# Design review: a minibinder against methane monooxygenase regulatory protein B

The surface covered on methane monooxygenase regulatory protein B from Methylosinus trichosporium had three main parts: an exposed strand edge, a neighbouring helix bearing aromatic and aliphatic side chains, and the helical N-terminal region. The starting design, an 86-residue minibinder, paired its first strand with that edge and set its second helix against the neighbouring helix. Its first helix lay along the N-terminal region, while its second strand reached across the site.

Target sequence: SSAHNAYNAGIMQKTGKAFADEFFAEENQVVHESNAVVLVLMKSDEIDAIIEDIVLKGGKAKNPSIVVEDKAGFWWIKADGAIEIDAAEAGELLGKPFSVYDLLINVSSTVGRAYTLGTKFTITSELMGLDRALTDI

Starting binder sequence: SMYDLLRELKEIVERMKELLRILKKGEDPEVEREYRRLYKKSIRVAKELDENYGQDFQIIAIPVPIGKSGKFLFMPVFIIESVSNN

Predicted structure:
Amino acid sequence: SSAHNAYNAGIMQKTGKAFADEFFAEENQVVHESNAVVLVLMKSDEIDAIIEDIVLKGGKAKNPSIVVEDKAGFWWIKADGAIEIDAAEAGELLGKPFSVYDLLINVSSTVGRAYTLGTKFTITSELMGLDRALTDI
Amino acid sequence: SMYDLLRELKEIVERMKELLRILKKGEDPEVEREYRRLYKKSIRVAKELDENYGQDFQIIAIPVPIGKSGKFLFMPVFIIESVSNN
Repeated sequence: SSAHNAYNAGIMQKTGKAFADEFFAEENQVVHESNAVVLVLMKSDEIDAIIEDIVLKGGKAKNPSIVVEDKAGFWWIKADGAIEIDAAEAGELLGKPFSVYDLLINVSSTVGRAYTLGTKFTITSELMGLDRALTDI
Repeated sequence: SMYDLLRELKEIVERMKELLRILKKGEDPEVEREYRRLYKKSIRVAKELDENYGQDFQIIAIPVPIGKSGKFLFMPVFIIESVSNN
């Protein structure tokens, strides 16, 4: 129950934060020379629909810098600033339940900082977003 | 049970961390393949915890460079929200 959740949460939160600190201490100072971000997704019927109707329509309307490239079984989404995909929007498009987990399972690679918030998945060029998310726990 | 799944997720994440330390030293297609398998498994376990037990996660991904090719792997950090199961 709550006691067991708190124990496991503390371990997982602590392990995740410690792992991030380890990598930031060793790989720290990797600074992108531009605000460009990249999200690479494996192709599937669901992902193809999301690319066509969410990323290239709604996403590009919000961020005109979005460019999508078709590379041998993968979609490469490139943008300046950020890429945001709302899994709730995807569920409406697909006519079935679709969560951030269903999106994340198809993520192959990223350039930029990635996080979820509610139903939304974001890749951003901002350097400090990860630290804020960790400290809010 | 929920505790079994949380233990499994922790074990998967710890194994992924071990594989990343290997990949940081140089490219290894077999280790990378295993890493990607574990990544998908971690997402499936997290989904099951959320959907069946109400364990809401914030997931943050750390891009980790591997080898010298400029390739990055997606390392998830599963953060449990401070709000309990209300």

All structures and binding effects described here were computed, not measured.

## 1. K40R and A61V

Relative to the starting design, K40R with A61V was predicted to benefit binding. On the binder's second helix, Arg40 kept the lysine's contact with target Ile105 but gave up Met42. On its first strand, Val61 preserved the backbone hydrogen bond to target Ala114. Nearby, binder Phe74 moved from target Leu104, Thr110 and Ala114 toward Ser108 and Ser109.

Valine favors strand geometry more than alanine does and may have steadied the pairing, although neither mutation was tested alone. This mutant became the running best.

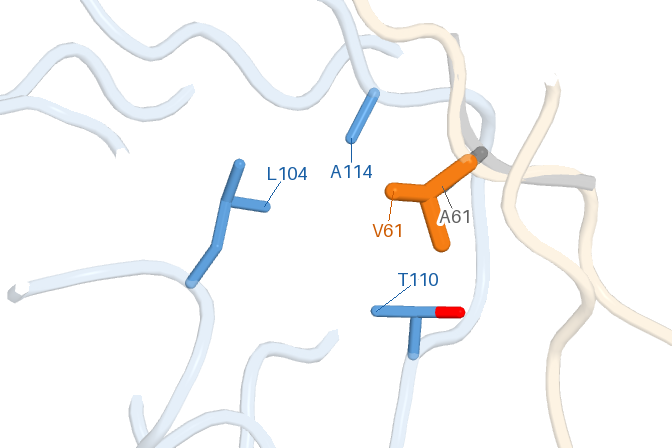
A61V is shown with the old side chain in gray, the new one in orange, and target Leu104, Thr110 and Ala114 in blue. Each close-up shows one of several predicted models, with close polar atoms joined by dashes; only those that persist from model to model count as bonds in the text.

## 2. I59V and V77I

Between the running best and the mutant carrying I59V and V77I, neither was clearly the better predicted binder. On the binder's first strand, the shorter Val59 lost target Tyr101 but retained the packing against Leu104 and the backbone hydrogen bonds to Thr116. On the second strand, position 77 exchanged target Gly16 for Asn8 as the pose shifted. Both mutations conserved a branched, strand-friendly side chain, which may explain the tolerance. The mutant was set aside.

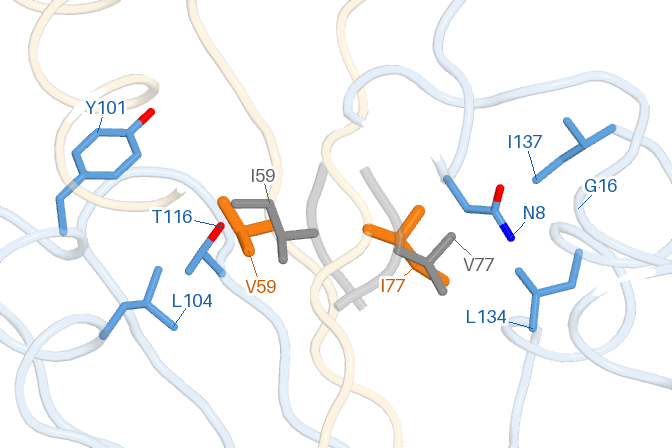
I59V and V77I are shown with target Asn8, Gly16, Tyr101, Leu104 and Thr116.

## 3. I59V and I62D

With I59V and I62D, modelled engagement of the target persisted essentially unchanged. Binder Val59 again fell short of target Tyr101. Further along the first strand, Ile62 had rested against target Ala20 and Phe24, whereas Asp62 kept Phe24 and formed a salt bridge with target Arg113. The binder shifted, and its Pro63 left target Gly112. The new charge pair may have offset the lost packing, and the running best stood.

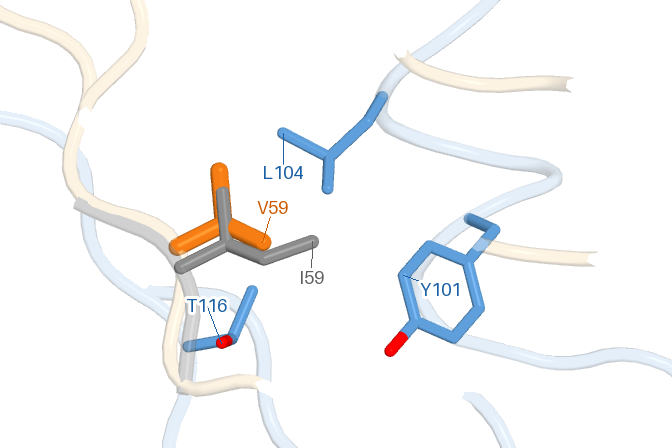
I59V is shown beside target Tyr101, Leu104 and Thr116.

## 4. Q55V and I59V

Q55V with I59V was expected to be slightly beneficial relative to the running best. Position 55, on the binder's first strand, only grazed target Tyr101 as either glutamine or valine, and Val59 behaved as before. The gains lay elsewhere, with binder Leu20 meeting target Phe23 and binder Phe72 meeting target Val111. Contacts at the mutated positions did not explain the small improvement. Both mutations were carried forward.

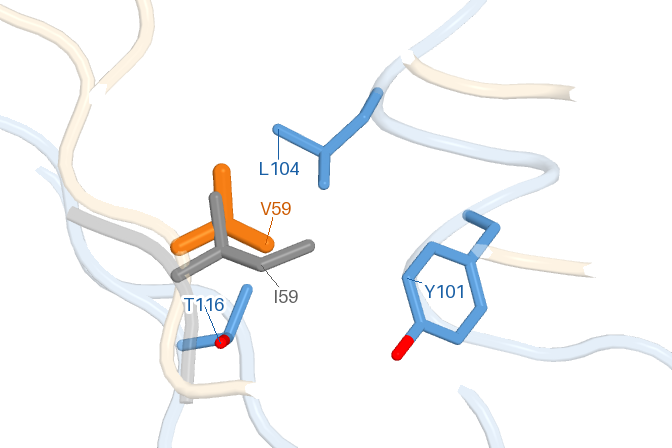
Target Tyr101, Leu104 and Thr116 are drawn around I59V.

## 5. R36S and I43W

Of the running best and the mutant with R36S and I43W, the better predicted binder was the running best, by a wide margin. Both positions lay on the binder's second helix, where Arg36 had hydrogen-bonded to the backbone of target Ser108 and Ile43 had nestled among target Tyr101, Leu104 and Ile105.

The mutant could not be placed reliably on the target, so its contacts were unknown. Tryptophan was plausibly too bulky for a site fitted by isoleucine, though the serine may have contributed. Neither was kept.

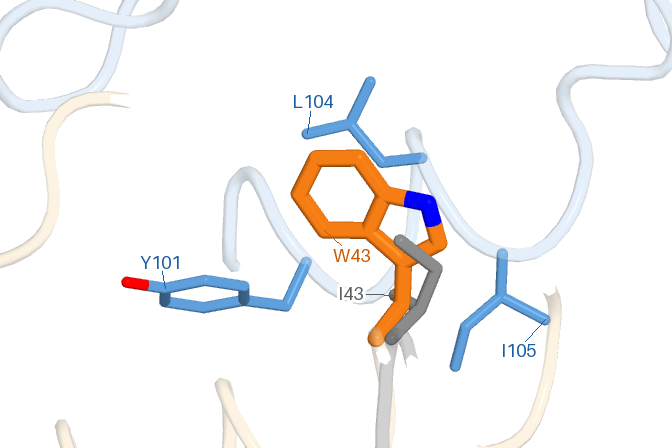
I43W is shown with target Tyr101, Leu104 and Ile105.

## 6. I60D and P63H

With I60D and P63H, predicted engagement waned sharply. On the binder's first strand, Asp60 traded hydrophobic contact with target Leu130 for a salt bridge to Arg113. Binder Pro63 had lain against target Glu27, Gly112 and Arg113, while His63 hydrogen-bonded to target Asn28 and Thr110.

The pose shifted, separating binder Leu20, Arg36 and Tyr39 from their respective interactions with target Phe23, Ser108 and Leu104. The new polar bonds apparently could not repay these wider losses, and the pair was discarded.

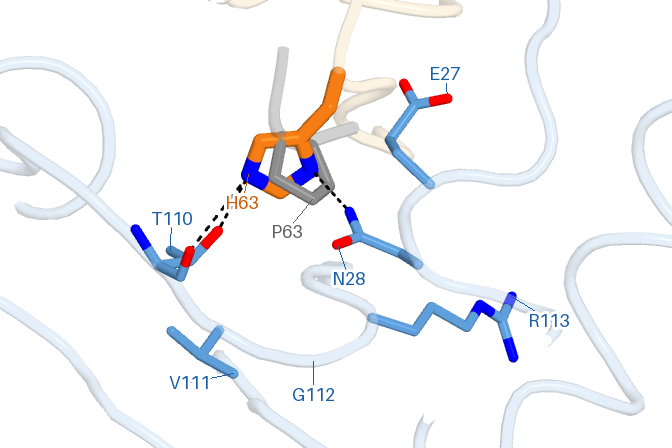
P63H is shown among target Glu27, Asn28, Thr110, Gly112 and Arg113.

## 7. I60V and I79Y

I60V with I79Y was predicted to be neutral for binding. Binder Val60 touched target Gly129 in place of Leu130. On the second strand, Tyr79 reached target Leu134, where isoleucine had only brushed Gln13 and Ala133. The binder's first helix gained contacts, but its Phe72 lost target Ser109 and Val111. Gains and losses seemed to cancel, leaving the running best in place.

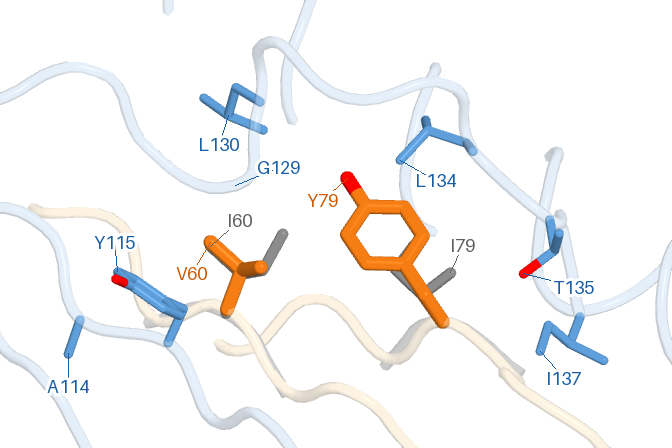
I79Y and I60V are shown with target Gly129, Leu130 and Leu134.

## 8. I62D and F74P

Set against the running best, the mutant with I62D and F74P was the better predicted binder. Binder Ile62, which by then lay against target Leu130, gave way to an aspartate that again paired with target Arg113. On the second strand, Phe74 had spanned target Val107, Ser108 and Ser109, while Pro74 touched only Ser108. The pose shifted and some first-helix packing disappeared.

I62D had been neutral alongside I59V in mutant 3, so the salt bridge alone was an incomplete explanation. Proline may have restrained the backbone or relieved crowding in a way that suited the charge pair. Both mutations entered the running best.

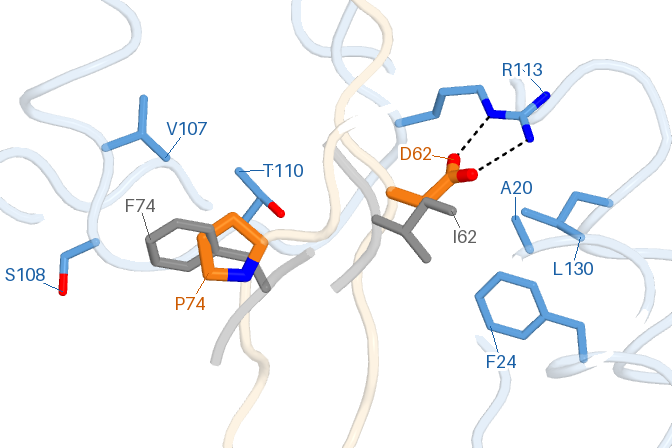
I62D and F74P are shown with target Val107, Ser108, Arg113 and Leu130.

## 9. R44M and F72M

After R44M and F72M, computed engagement stayed about the same. On the binder's second helix, Met44 leaned on target Ile105 as arginine had, suggesting that this contact did not need a charge. On the second strand, Met72 lost the ring's packing against target Val111 but kept its backbone hydrogen bond to Ser109. A shift in pose added first-helix contacts that may have compensated. The mutations were not adopted.

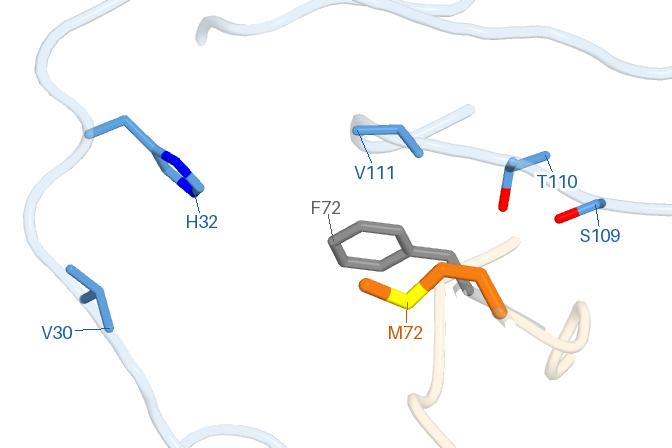
F72M is shown near target Ser109, Thr110 and Val111.

## 10. L6Y and V77W

L6Y with V77W was expected to be neutral relative to the running best, in which neither position had a stable target contact. On the binder's first helix, Tyr6 gained hydrogen bonds to target His4 and Tyr7. On its second strand, Trp77 covered target Met12, Thr15 and Gly16. Extra aromatic contact with the N-terminal region thus brought no evident advantage, and the pair was left behind.

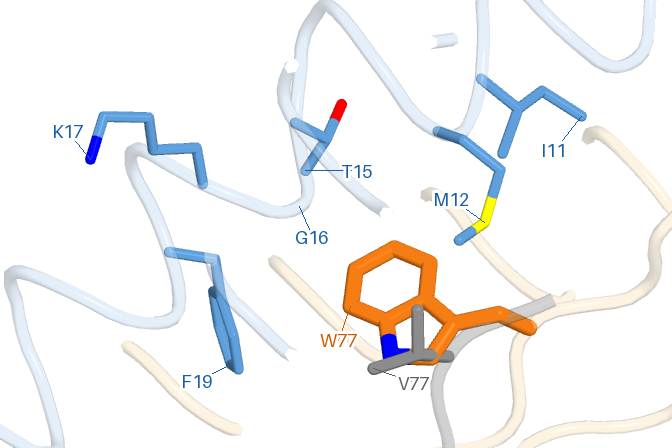
V77W is shown with target Met12, Thr15 and Gly16.

## 11. Y3R and Q58E

Neither the running best nor the mutant with Y3R and Q58E emerged as the better modelled binder. On the binder's first helix, Arg3 lost the tyrosine's packing against target His4. On the first strand, Glu58 lost the glutamine's hydrogen bond to the backbone of target Thr116, consistent with a carboxylate lacking the amide's donor. Both contacts appeared replaceable, perhaps because the shifted pose added packing on target Met12, Thr15 and Phe23. The running best was retained.

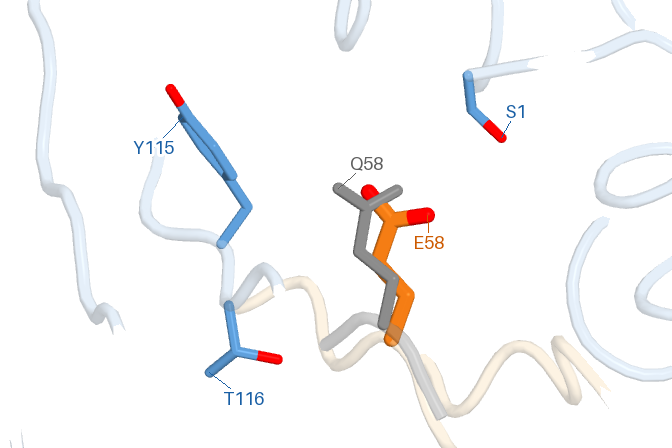
Q58E is shown with target Ser1, Tyr115 and Thr116.

## 12. K47L and E51Y

With K47L and E51Y, predicted engagement held steady. On the binder's second helix, Leu47 gave up the lysine's salt bridge with target Asp102 but still lay against Tyr101. Binder Tyr51, like the glutamate before it, only skimmed target Ser99. Covering the Tyr101 ring may have mattered more than the charge pair, although the pose also shifted and added first-helix contacts. Neither mutation went forward.

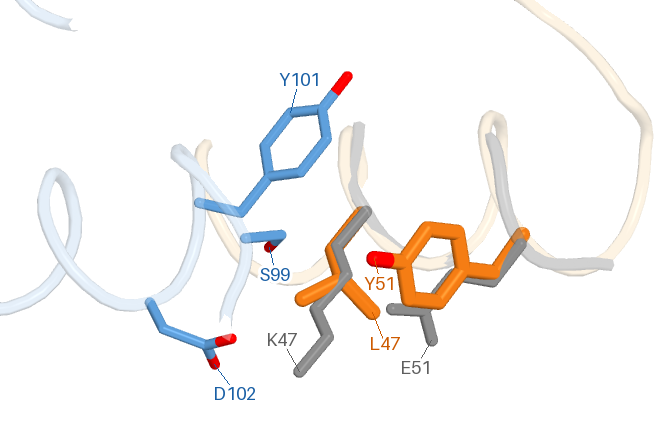
K47L and E51Y are shown with target Ser99, Tyr101 and Asp102.

## 13. R36L and D50M

R36L with D50M was computed to be neutral for binding. On the binder's second helix, Leu36 could not reproduce the arginine's hydrogen bonds to target Ser108. Binder Met50 lost a hydrogen bond to target Tyr101 while staying against its ring. The binder repositioned and found contacts elsewhere, and the running best did not change. This tolerance for losing Arg36 pointed toward Trp43 as the likelier problem in mutant 5, albeit on a different background.

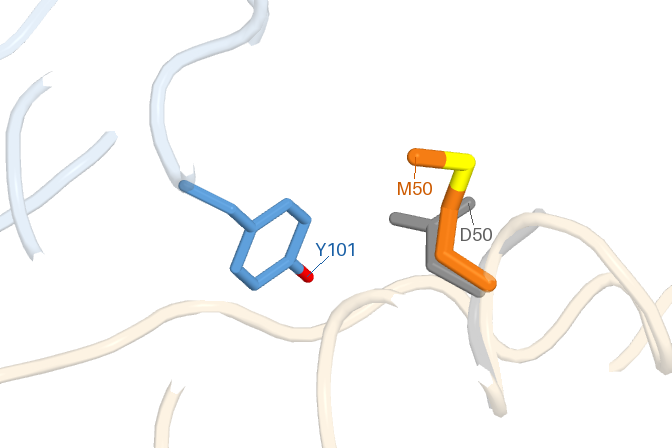
D50M is shown beside target Tyr101, with the old binder laid onto the new pose.

## 14. R36Q and P76L

Compared with the mutant carrying R36Q and P76L, the running best was slightly the better predicted binder, and it was kept. Binder Gln36 lost the hydrogen bonds to target Ser108 as the pose shifted. Position 76, on the second strand, made no lasting target contact as proline or leucine. Because mutant 13 had shed the same bonds without penalty, a conformational effect of removing the proline was possible but unproven.

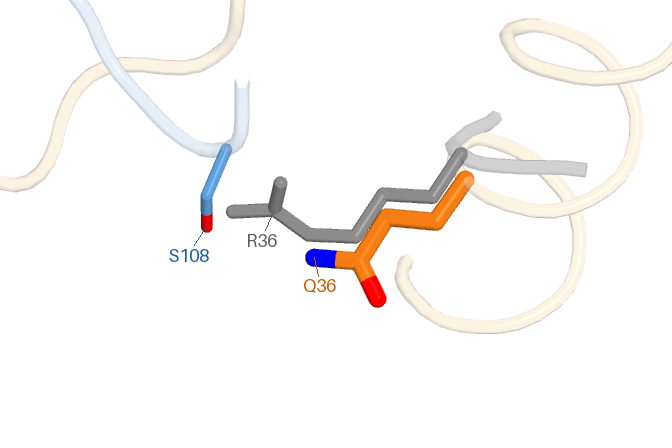
R36Q is shown with target Ser108.

## 15. Y3I and V59Y

With Y3I and V59Y, modelled engagement fell steeply. Binder Ile3 still touched target His4. On the first strand, Tyr59 kept target Leu104 and the backbone bonds to Thr116, and it also pressed against Thr116. However, the pose shifted, binder Tyr39 lost its packing on target Leu104, and binder Gln58 lost its bond to Thr116.

Position 3 had already tolerated arginine, so the likelier cause was a large ring crowding position 59, where isoleucine and valine had both fitted. The mutant was rejected.

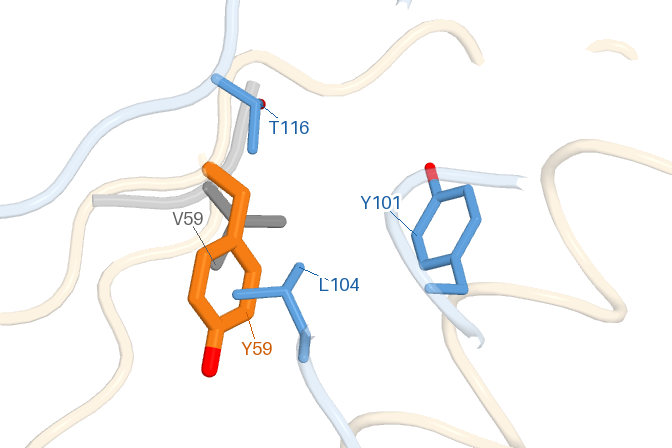
V59Y is shown with target Tyr101, Leu104 and Thr116.

## The final design and what the target wants

Mutant 8 was the best overall, carrying K40R, Q55V, I59V, A61V, I62D and F74P. It was predicted to bind far better than the starting design, with a confidently modelled interface.

Final binder sequence: SMYDLLRELKEIVERMKELLRILKKGEDPEVEREYRRLYRKSIRVAKELDENYGVDFQVIVDPVPIGKSGKFLPMPVFIIESVSNN

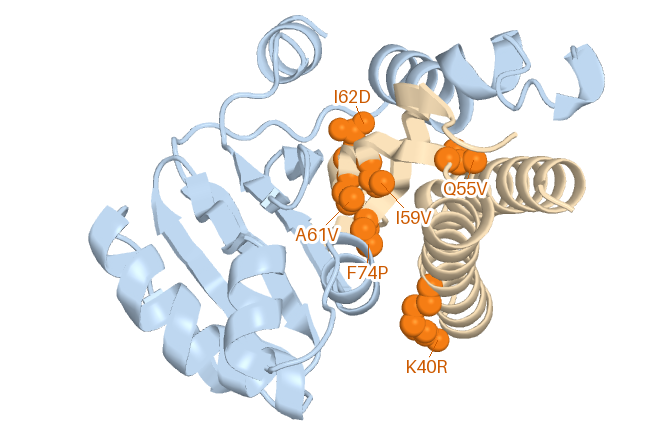
The final complex is shown with the target in pale blue, the binder in pale orange, and side chains that differ from the start as orange spheres.

The predictions favored a binder strand paired with target Ala114 and Thr116, with compact, branched hydrophobic residues at positions 59 to 61. They also favored aspartate at binder position 62, facing target Arg113, in combination with proline at 74. Target Tyr101, Leu104 and Ile105 formed the other anchor, covered by binder Ile43 with support from Tyr39, Arg40 and Ala46. Around it, binder positions 44, 47 and 50 accepted charged or nonpolar side chains that maintained the packing.

The predictions most disfavored mutants with a large aromatic at binder position 43 or 59, or with Asp60 and His63 together, though every mutation was judged as part of a pair. Added contacts with the target's N-terminal region earned little. On balance, the models favored preserving the strand pairing and the close fit around target Leu104 over simply adding contacts.